# Fitting an antibody to a DUF721 domain

The surface this antibody covers is made of a helix, neighbouring strands and a connecting loop, where lysines, arginines and glutamates lie among hydrophobic side chains. It belongs to a DUF721 domain-containing protein from an unclassified member of the Parcubacteria group.

Target sequence: MLRSLTPDLNRLIRRLNLFEKIEERRVLKKTEAVLAELAGADRISSLKVRPLSCKKGVLLIWCEDSSTAHYLKSNEGRIKNAARVERVRYIS

Starting antibody Fv: VH: EVQLVESGGGLIQPGGSLRLSCVVSGFTVSRYYMSWIRQAPGKGLEWVSVIRTNGRTDYADSVKGRFTISRDSSQNTLYLQMNSLRAEDTAVYYCAREFFNKMAWGQGTLVTVSS VL: DIQMTQSPSPLSASVGDRVTITCQASQDIIFYLNWYQQKPGKAPKLLIHDADTLEAGVPSRFSGSGSGTDFTFTISSLQPEDIATYYCQQVLSVRITFGGGTKVEIK

This is the structural model for those sequences.
Amino acid sequence: MLRSLTPDLNRLIRRLNLFEKIEERRVLKKTEAVLAELAGADRISSLKVRPLSCKKGVLLIWCEDSSTAHYLKSNEGRIKNAARVERVRYIS
Amino acid sequence: EVQLVESGGGLIQPGGSLRLSCVVSGFTVSRYYMSWIRQAPGKGLEWVSVIRTNGRTDYADSVKGRFTISRDSSQNTLYLQMNSLRAEDTAVYYCAREFFNKMAWGQGTLVTVSS
Amino acid sequence: DIQMTQSPSPLSASVGDRVTITCQASQDIIFYLNWYQQKPGKAPKLLIHDADTLEAGVPSRFSGSGSGTDFTFTISSLQPEDIATYYCQQVLSVRITFGGGTKVEIK
């Protein structure tokens, strides 16, 4: 009688999905914290940004305008290091 | 210390106009997103308008075309010009500052639109 | 606009009860949701930002959870001073919006 592996695989997939959601939340919150610190240090009182997702090591950040995106790009090393991500993508 | 103080509320007839003021201290009004939020007596909170750091504005559909948000950096003051007032505009009007998902609120000023 | 549906309203509970308030967004707001407490004649007081981060000085009996579209605010043991109206607020959009409020009363 062949034993089904589907229940065990489904449990593993659910555990992996939960881990990815927890890790994504950590990345997004850490990104927000770093950006707030940068804004304070550079006396930029308000950056309008929203970390949106982190999938497959790519952090997606919405920026209000191109000057905001340019500022984040020039500080990308700080973002990558703090959030421990491979790439950052900026959209507006 | 961050403080926001609203004024200019009062009793006005329907169709009338009022200008609300919010004098801020502890920060520069033009450096933050600034909003007006209102609350009708016994009702919930309703966003009214925002002015962004670059000066662009946005409005709730219920007030668009009648209300104008503005600011004066030299006086560190946010304004709400309210025209063509209606009974449903009766509310406490709060001034608020946004910084990274957090808002700081004033204590509000009451506007009553009644015949 | 992002609509926020808040329940229950109103809510009646006894001192010491666990109180749960829910907020549902009309679209995914990630974790960009705040919880406020408002007492009569006062401005709203921020208790929790970004779904689950408790503000300084807020008692630990208050907590928040959730992500995406479904969020929960909990008072683990209701105290008499917790009589107030509670609001959720999404802050993903520049056009911020609020839940309808939950008035918490002691029975």

None of these binders has been made or assayed, so every structure and binding effect is a prediction. Numbering runs sequentially along each chain, with VH and VL marking the antibody's residues. Each candidate is built on, and compared with, the best design so far, called the parent.

## VL p.Val91Gln

What does a longer, polar side chain do here in CDR-L3? Predicted affinity is about the same, and the parent stays. VL residue 91 hydrogen-bonds to target Arg50 through its backbone, which glutamine can do just as valine does.

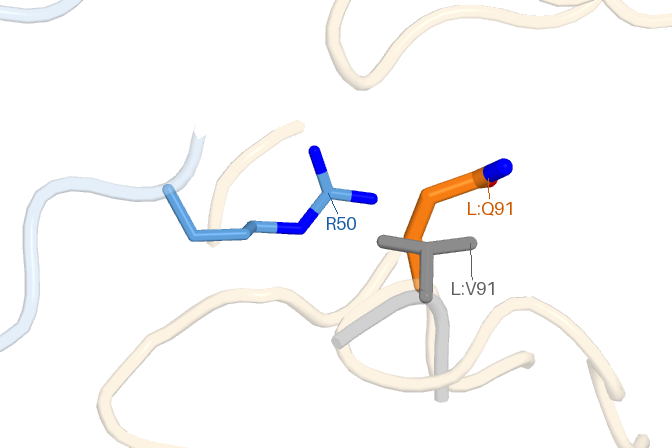
VL p.Val91Gln beside target Arg50, with the old side chain gray, the new one orange and the target blue. Here and below, any dashes link polar atoms that lie close in one sampled model; the text goes by what most predictions agree on, which may be fewer bonds.

## VH p.Phe99Ala and VL p.Asp50Glu

What if CDR-H3 gives up a ring while an acid in CDR-L2 lengthens? Predicted affinity decreases, and neither mutation is kept. VH Phe99 rests against target Ser45, whereas alanine finds no lasting contact. VL Glu50 retains the backbone bond to target Lys29 but still puts negative charge near target Glu32. A new hydrogen bond from VL Tyr32 to that glutamate apparently does not compensate, and either mutation could be responsible.

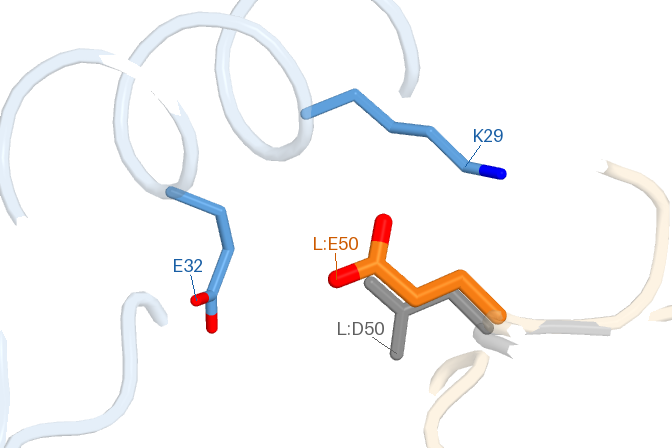
VL p.Asp50Glu with target Lys29 and Glu32.

## VL p.Leu92Val and VL p.Val94Glu

How does CDR-L3 take a shorter side chain and an added acid? The candidate performs much like the parent in silico and is set aside. Both positions only graze the target, before and after. VH Glu98 also loses its salt bridge to target Arg50, and the contacts do not explain why this costs so little.

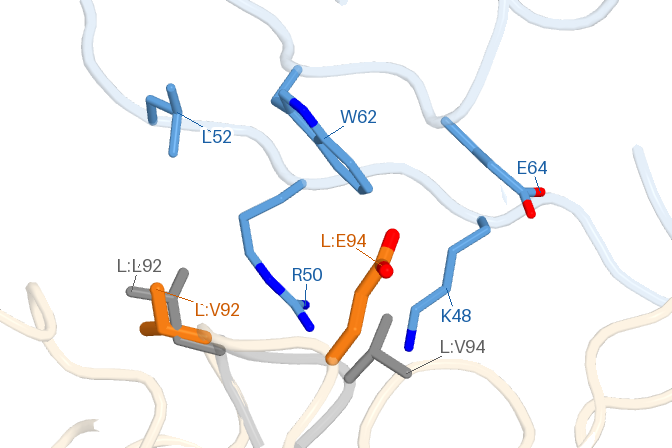
VL p.Leu92Val and p.Val94Glu near target Lys48, Arg50, Leu52 and Trp62.

## VH p.Tyr32Phe and VL p.Tyr32His

What happens when the CDR1 of each chain swaps a tyrosine for another ring? This is expected to be a weaker binder, so the parent stands. The VH ring shifts from target Ser45 to Ser46. VL His32 keeps the hydrogen bond to the backbone of target Pro51 but no longer lies against target Arg50. That lost packing is a plausible cause, though the mutations are not separated.

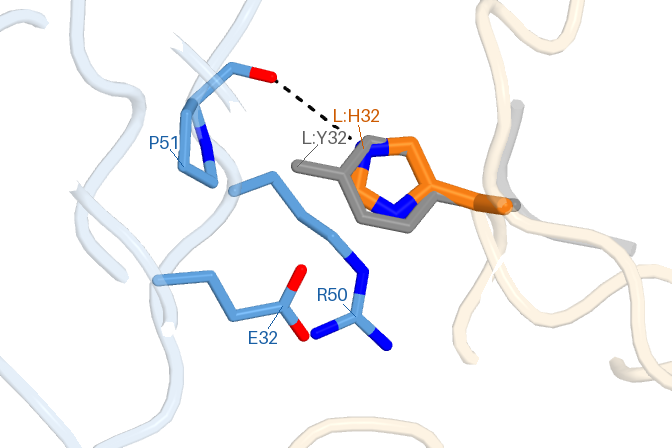
VL p.Tyr32His with target Glu32, Arg50 and Pro51.

## VL p.Val91Ser

Does a small polar residue in CDR-L3 make a difference? Predicted affinity hardly moves, and valine stays. The backbone bond to target Arg50 survives, as it does with glutamine, suggesting that the main chain matters more here than the side chain.

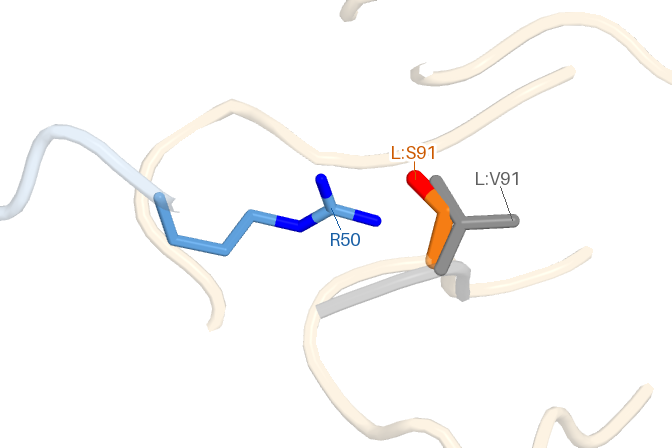
VL p.Val91Ser beside target Arg50.

## VH p.Asn54Asp

What comes of turning an amide into an acid in CDR-H2? Predicted affinity is essentially unchanged, and the mutation is dropped. VH Asn54 only brushes target Glu64, and aspartate makes no consistent contact, so there is probably little to lose.

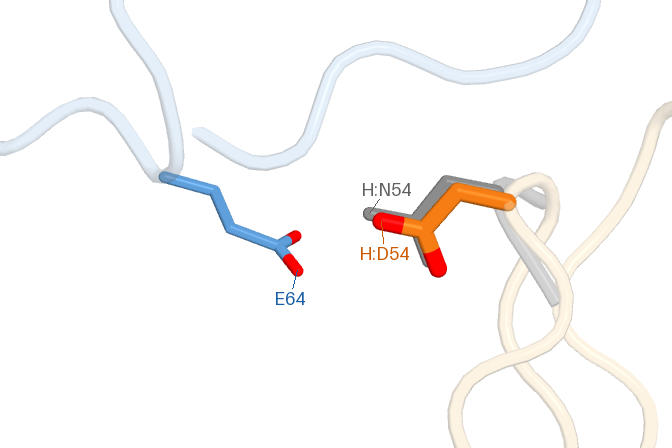
VH p.Asn54Asp near target Glu64.

## VL p.Phe31Trp and VL p.Asp50Glu

How do larger side chains fare in CDR-L1 and CDR-L2? Predicted affinity is far lower, and the parent remains. VL Phe31 normally lies along the target helix, against Arg25, Leu28 and Lys29, while VL Asp50 bonds to that lysine through its backbone. The candidate cannot be placed reliably on the target. Tryptophan may crowd the helix, but there are no new contacts to confirm this or to exclude the glutamate.

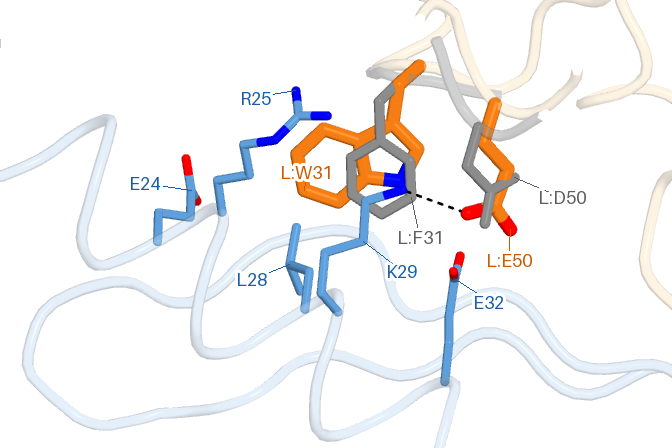
VL p.Phe31Trp and p.Asp50Glu with target Arg25, Leu28, Lys29 and Glu32.

## VL p.Tyr32Trp

And a tryptophan one place further along CDR-L1, by itself? It underperforms in silico and is not kept. Like tyrosine, it lies against target Arg50 and bonds to the Pro51 backbone, and it adds packing with target Glu32 and Pro51. Elsewhere, VH Thr53 and Phe100 gain contacts, but VH Arg31 leaves target Ser45 and VH Asn101 loses its bond to target Arg50. The larger ring may shift the whole fit, offsetting its local gains.

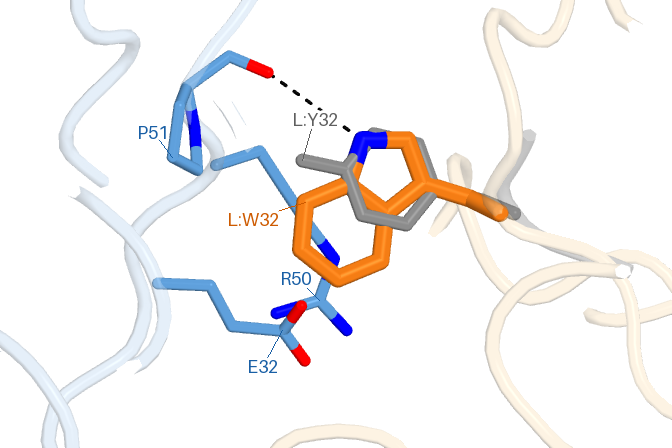
VL p.Tyr32Trp among target Glu32, Arg50 and Pro51.

## VH p.Tyr32Arg and VL p.Tyr32Arg

What if both of these tyrosines become arginine? Predicted affinity decreases sharply, and both mutations are discarded. The parent's rings meet target Ser45 and Arg50, respectively, while the candidate has no dependable binding geometry. Repulsion between VL Arg32 and target Arg50 is a reasonable guess, although the VH mutation may contribute.

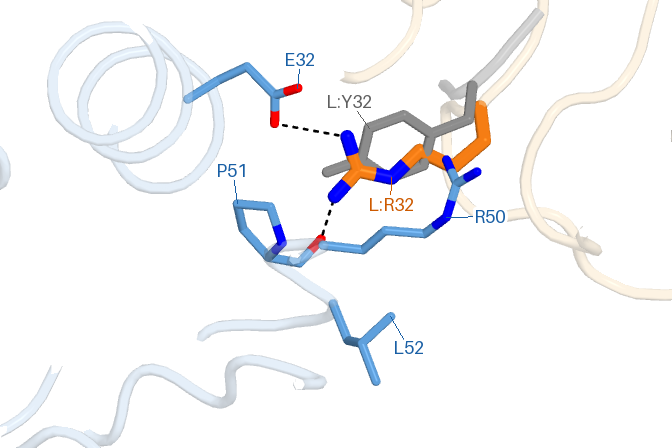
VL p.Tyr32Arg with target Glu32, Arg50, Pro51 and Leu52.

## VH p.Tyr32Trp and VL p.Ile30Val

What about a larger ring in CDR-H1 and a trimmed side chain in CDR-L1? Predicted affinity increases, and this candidate becomes the parent. VH Trp32 meets target Ser46 in place of Ser45, and VL Val30 preserves the hydrophobic contact with target Leu52. VL Tyr32 now also presses on target Pro51, while target Arg50 trades a hydrogen bond with VH Asn101 for one with the VH Phe100 backbone. The interface seems to settle more snugly, but neither mutation can be credited alone.

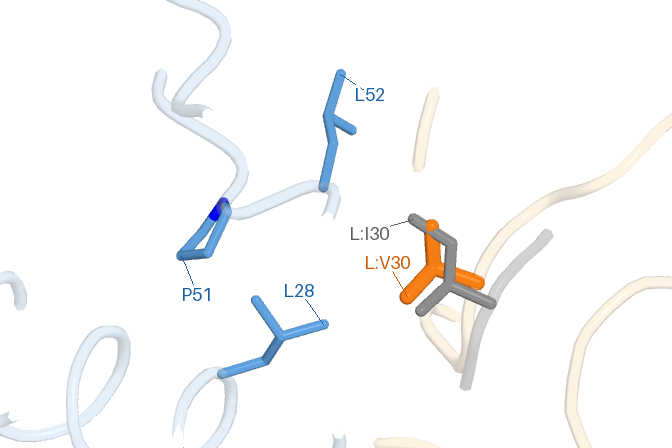
VL p.Ile30Val near target Leu28, Pro51 and Leu52.

## VH p.Glu98Ile and VL p.Tyr32Ser

What follows when a CDR-H3 acid turns hydrophobic and a CDR-L1 ring becomes serine? The candidate is expected to be a much weaker binder and is rejected. In the parent, VH Glu98 forms salt bridges with target Lys48 and Arg50, and VL Tyr32 covers target Arg50 and Pro51. No trustworthy complex emerges, perhaps because isoleucine cannot pair with those charges and serine is too small to replace the ring.

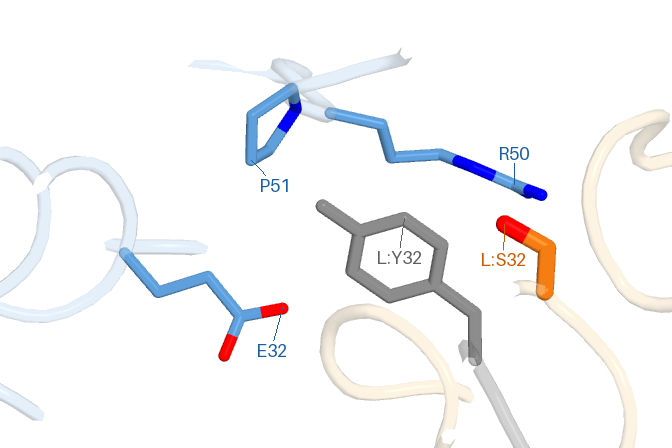
VL p.Tyr32Ser with target Glu32, Arg50 and Pro51.

## VH p.Phe100Asn and VL p.Tyr32Trp

How does an amide in CDR-H3 combine with tryptophan in CDR-L1? The pair underperforms severely in silico, leaving the parent in place. VH Phe100 sits against target Glu32, Leu35 and Val49, a largely hydrophobic spot that probably suits asparagine poorly. However, the new complex is too uncertain to interpret, and VL Trp32 is already unfavourable alone in the starting design.

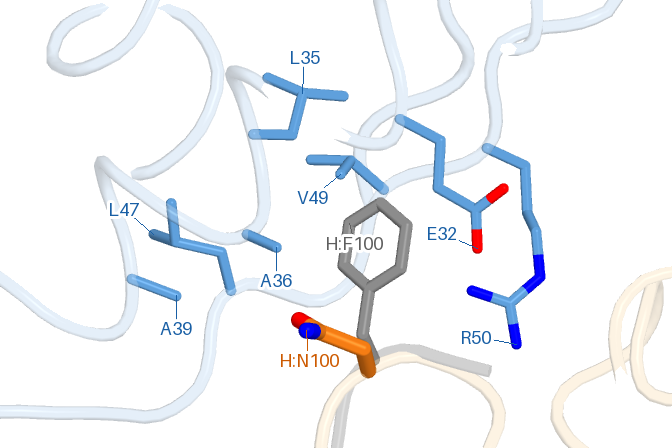
VH p.Phe100Asn among target Glu32, Leu35, Ala36 and Val49.

## VH p.Phe100Ile and VL p.Thr53Tyr

What if that CDR-H3 position takes isoleucine while CDR-L2 gains a tyrosine? Predicted affinity is lower, and neither is carried forward. VH Ile100 keeps the backbone bond to target Arg50 but touches target Ala36 in place of Glu32, Leu35 and Val49. VL Tyr53 loses threonine's hydrogen bond to target Lys29. Either loss could account for the result.

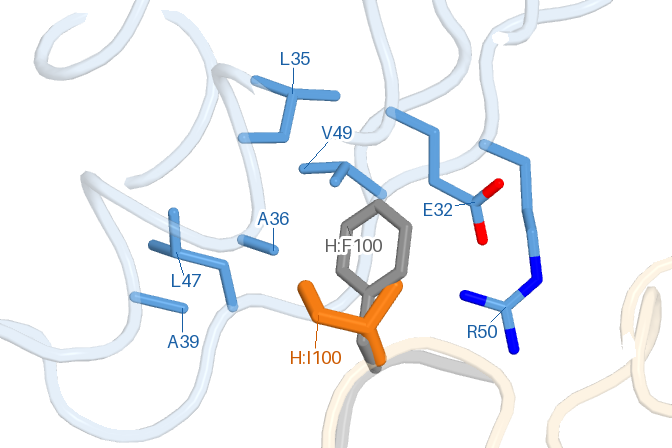
VH p.Phe100Ile with target Leu35, Ala36, Val49 and Arg50.

## VH p.Phe100Leu and VL p.Phe31Arg

How do leucine and arginine serve in place of these phenylalanines? Predicted affinity decreases greatly, so both rings stay. The mutations remove the aromatic surfaces facing target Leu35 and Val49 on one side and target Leu28 on the other. VL Arg31 would also bring positive charge toward target Arg25 and Lys29. These remain inferences, since the candidate has no reliable modelled placement.

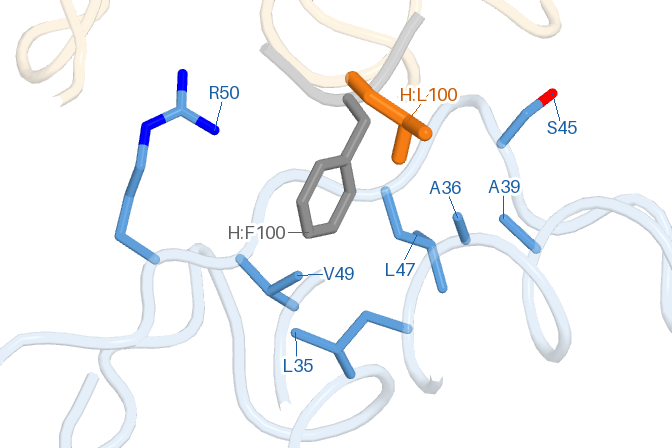
VH p.Phe100Leu near target Leu35, Ala36, Leu47 and Val49.

## VH p.Asn101Val

What does valine do in place of an amide in CDR-H3? Predicted affinity is higher, making this the new parent. VH Asn101 hydrogen-bonds to target Glu32, whereas valine only skims target Glu32 and Arg50. The backbone bond from VL Asp50 to target Lys29 disappears too, so the contacts do not explain the gain. One possibility is that stripping water from asparagine costs more than its hydrogen bond repays.

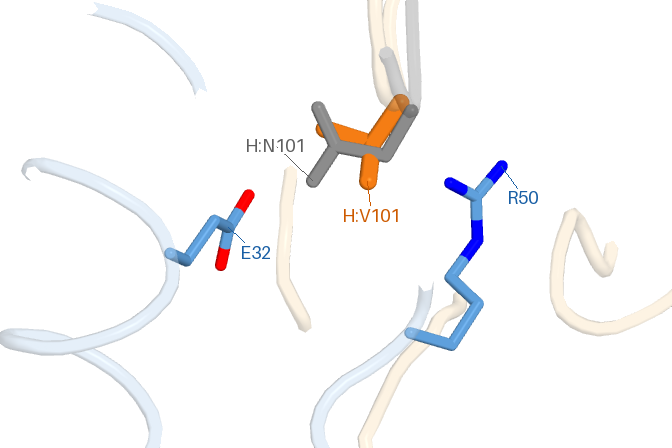
VH p.Asn101Val beside target Glu32 and Arg50.

## VH p.Thr53Gly and VL p.Ser93Gly

What happens with a glycine in both CDR-H2 and CDR-L3? The candidate outperforms the parent in silico and replaces it. VH residue 53 stays in faint contact with target Ser46. VL Gly93 makes a backbone hydrogen bond to target Lys48, which serine scarcely reaches. The VL Leu92 backbone also bonds to target Arg50, and VH Tyr33 meets target Leu47, although VL Val94 leaves target Lys48. Glycine's conformational freedom may let the loops approach more closely, with the share of each mutation unknown.

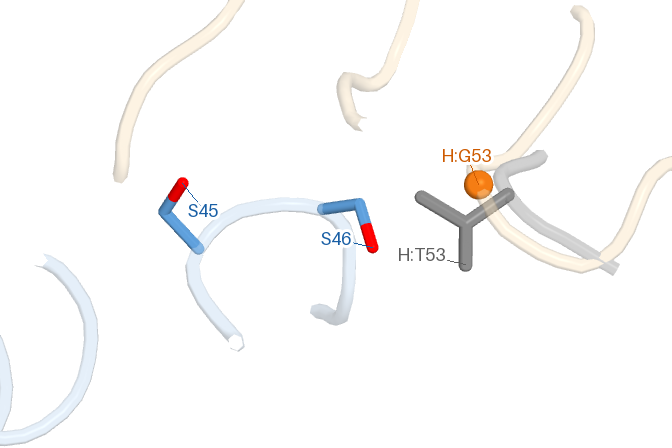
VH p.Thr53Gly with target Ser45 and Ser46.

## VH p.Gly53Ser and VH p.Val101Asn

What if CDR-H2 takes serine and CDR-H3 regains its asparagine? A weaker binder is expected, and the parent is retained. VH Ser53, like glycine, hardly reaches target Ser46. VH Asn101 restores the bond to target Glu32, while VH Tyr33 loses contact with target Leu47. The result agrees with the earlier preference for valine, though serine may also play a part.

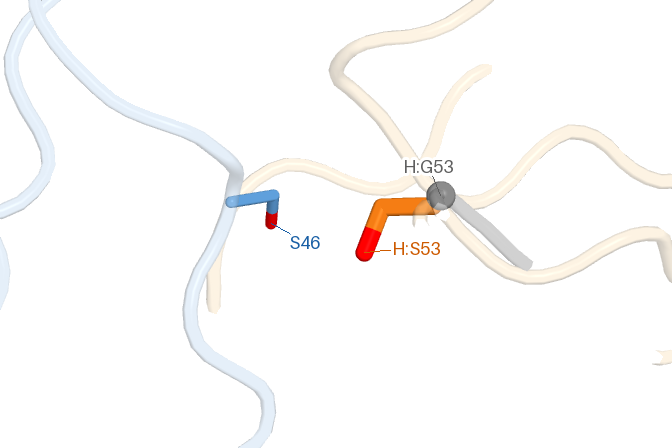
VH p.Gly53Ser beside target Ser46.

## VL p.Tyr32Gln

How does a flexible amide compare with tyrosine in CDR-L1? Predicted affinity is much lower, and tyrosine stays. Glutamine loses the packing against target Arg50 and Pro51 and the bond to that proline's backbone. VH Phe100 also parts from target Val49, and VL Leu92 loses its bond to target Arg50. This single mutation suggests that the ring supports contacts well beyond its own.

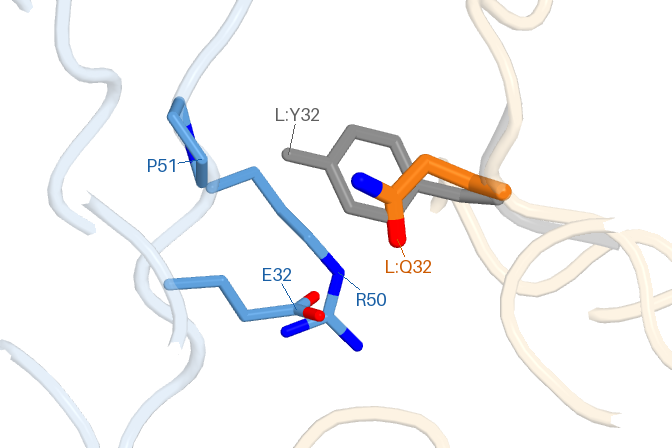
VL p.Tyr32Gln with target Glu32, Arg50 and Pro51.

## The resulting design

The best design overall carries VH p.Tyr32Trp, p.Thr53Gly and p.Asn101Val together with VL p.Ile30Val and p.Ser93Gly. Its predicted affinity is far higher than that of the starting antibody, and its interface is modelled with confidence.

Final sequence: VH: EVQLVESGGGLIQPGGSLRLSCVVSGFTVSRWYMSWIRQAPGKGLEWVSVIRGNGRTDYADSVKGRFTISRDSSQNTLYLQMNSLRAEDTAVYYCAREFFVKMAWGQGTLVTVSS VL: DIQMTQSPSPLSASVGDRVTITCQASQDIVFYLNWYQQKPGKAPKLLIHDADTLEAGVPSRFSGSGSGTDFTFTISSLQPEDIATYYCQQVLGVRITFGGGTKVEIK

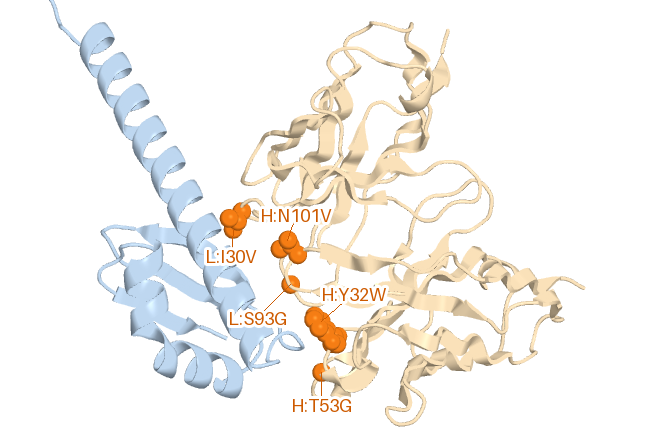
The whole final complex, with the target pale blue, the binder pale orange and side chains that differ from the start as orange spheres.

## What does this target want from a binder?

The predictions favour aromatic rings against the helix and adjoining strand. The clearest case is VL Tyr32, which covers target Arg50 and Pro51: both tryptophan and glutamine lower predicted affinity on their own. VH Phe100, over target Leu35, Ala36 and Val49, and VL Phe31, along target Arg25, Leu28 and Lys29, also look worth keeping, though they are only ever changed alongside another mutation.

Around these rings, the favoured design matches the target's charges. VH Glu98 pairs with target Lys48 and Arg50, VL Asp52 with target Arg25 and Lys29, and VH Arg52 with target Glu64. VH Tyr33 and VL Thr53 add hydrogen bonds to target Glu64 and Lys29, respectively. None of these roles is tested in isolation.

CDR-L3 offers its backbone to target Lys48 and Arg50, with some freedom of side chain at VL 91. The predictions prefer valine to asparagine at VH 101 and, as pairs, favour glycines at VH 53 and VL 93, and VH Trp32 with VL Val30. They argue against resizing the central rings, making them polar, or putting positive charge beside the target's arginines and lysines.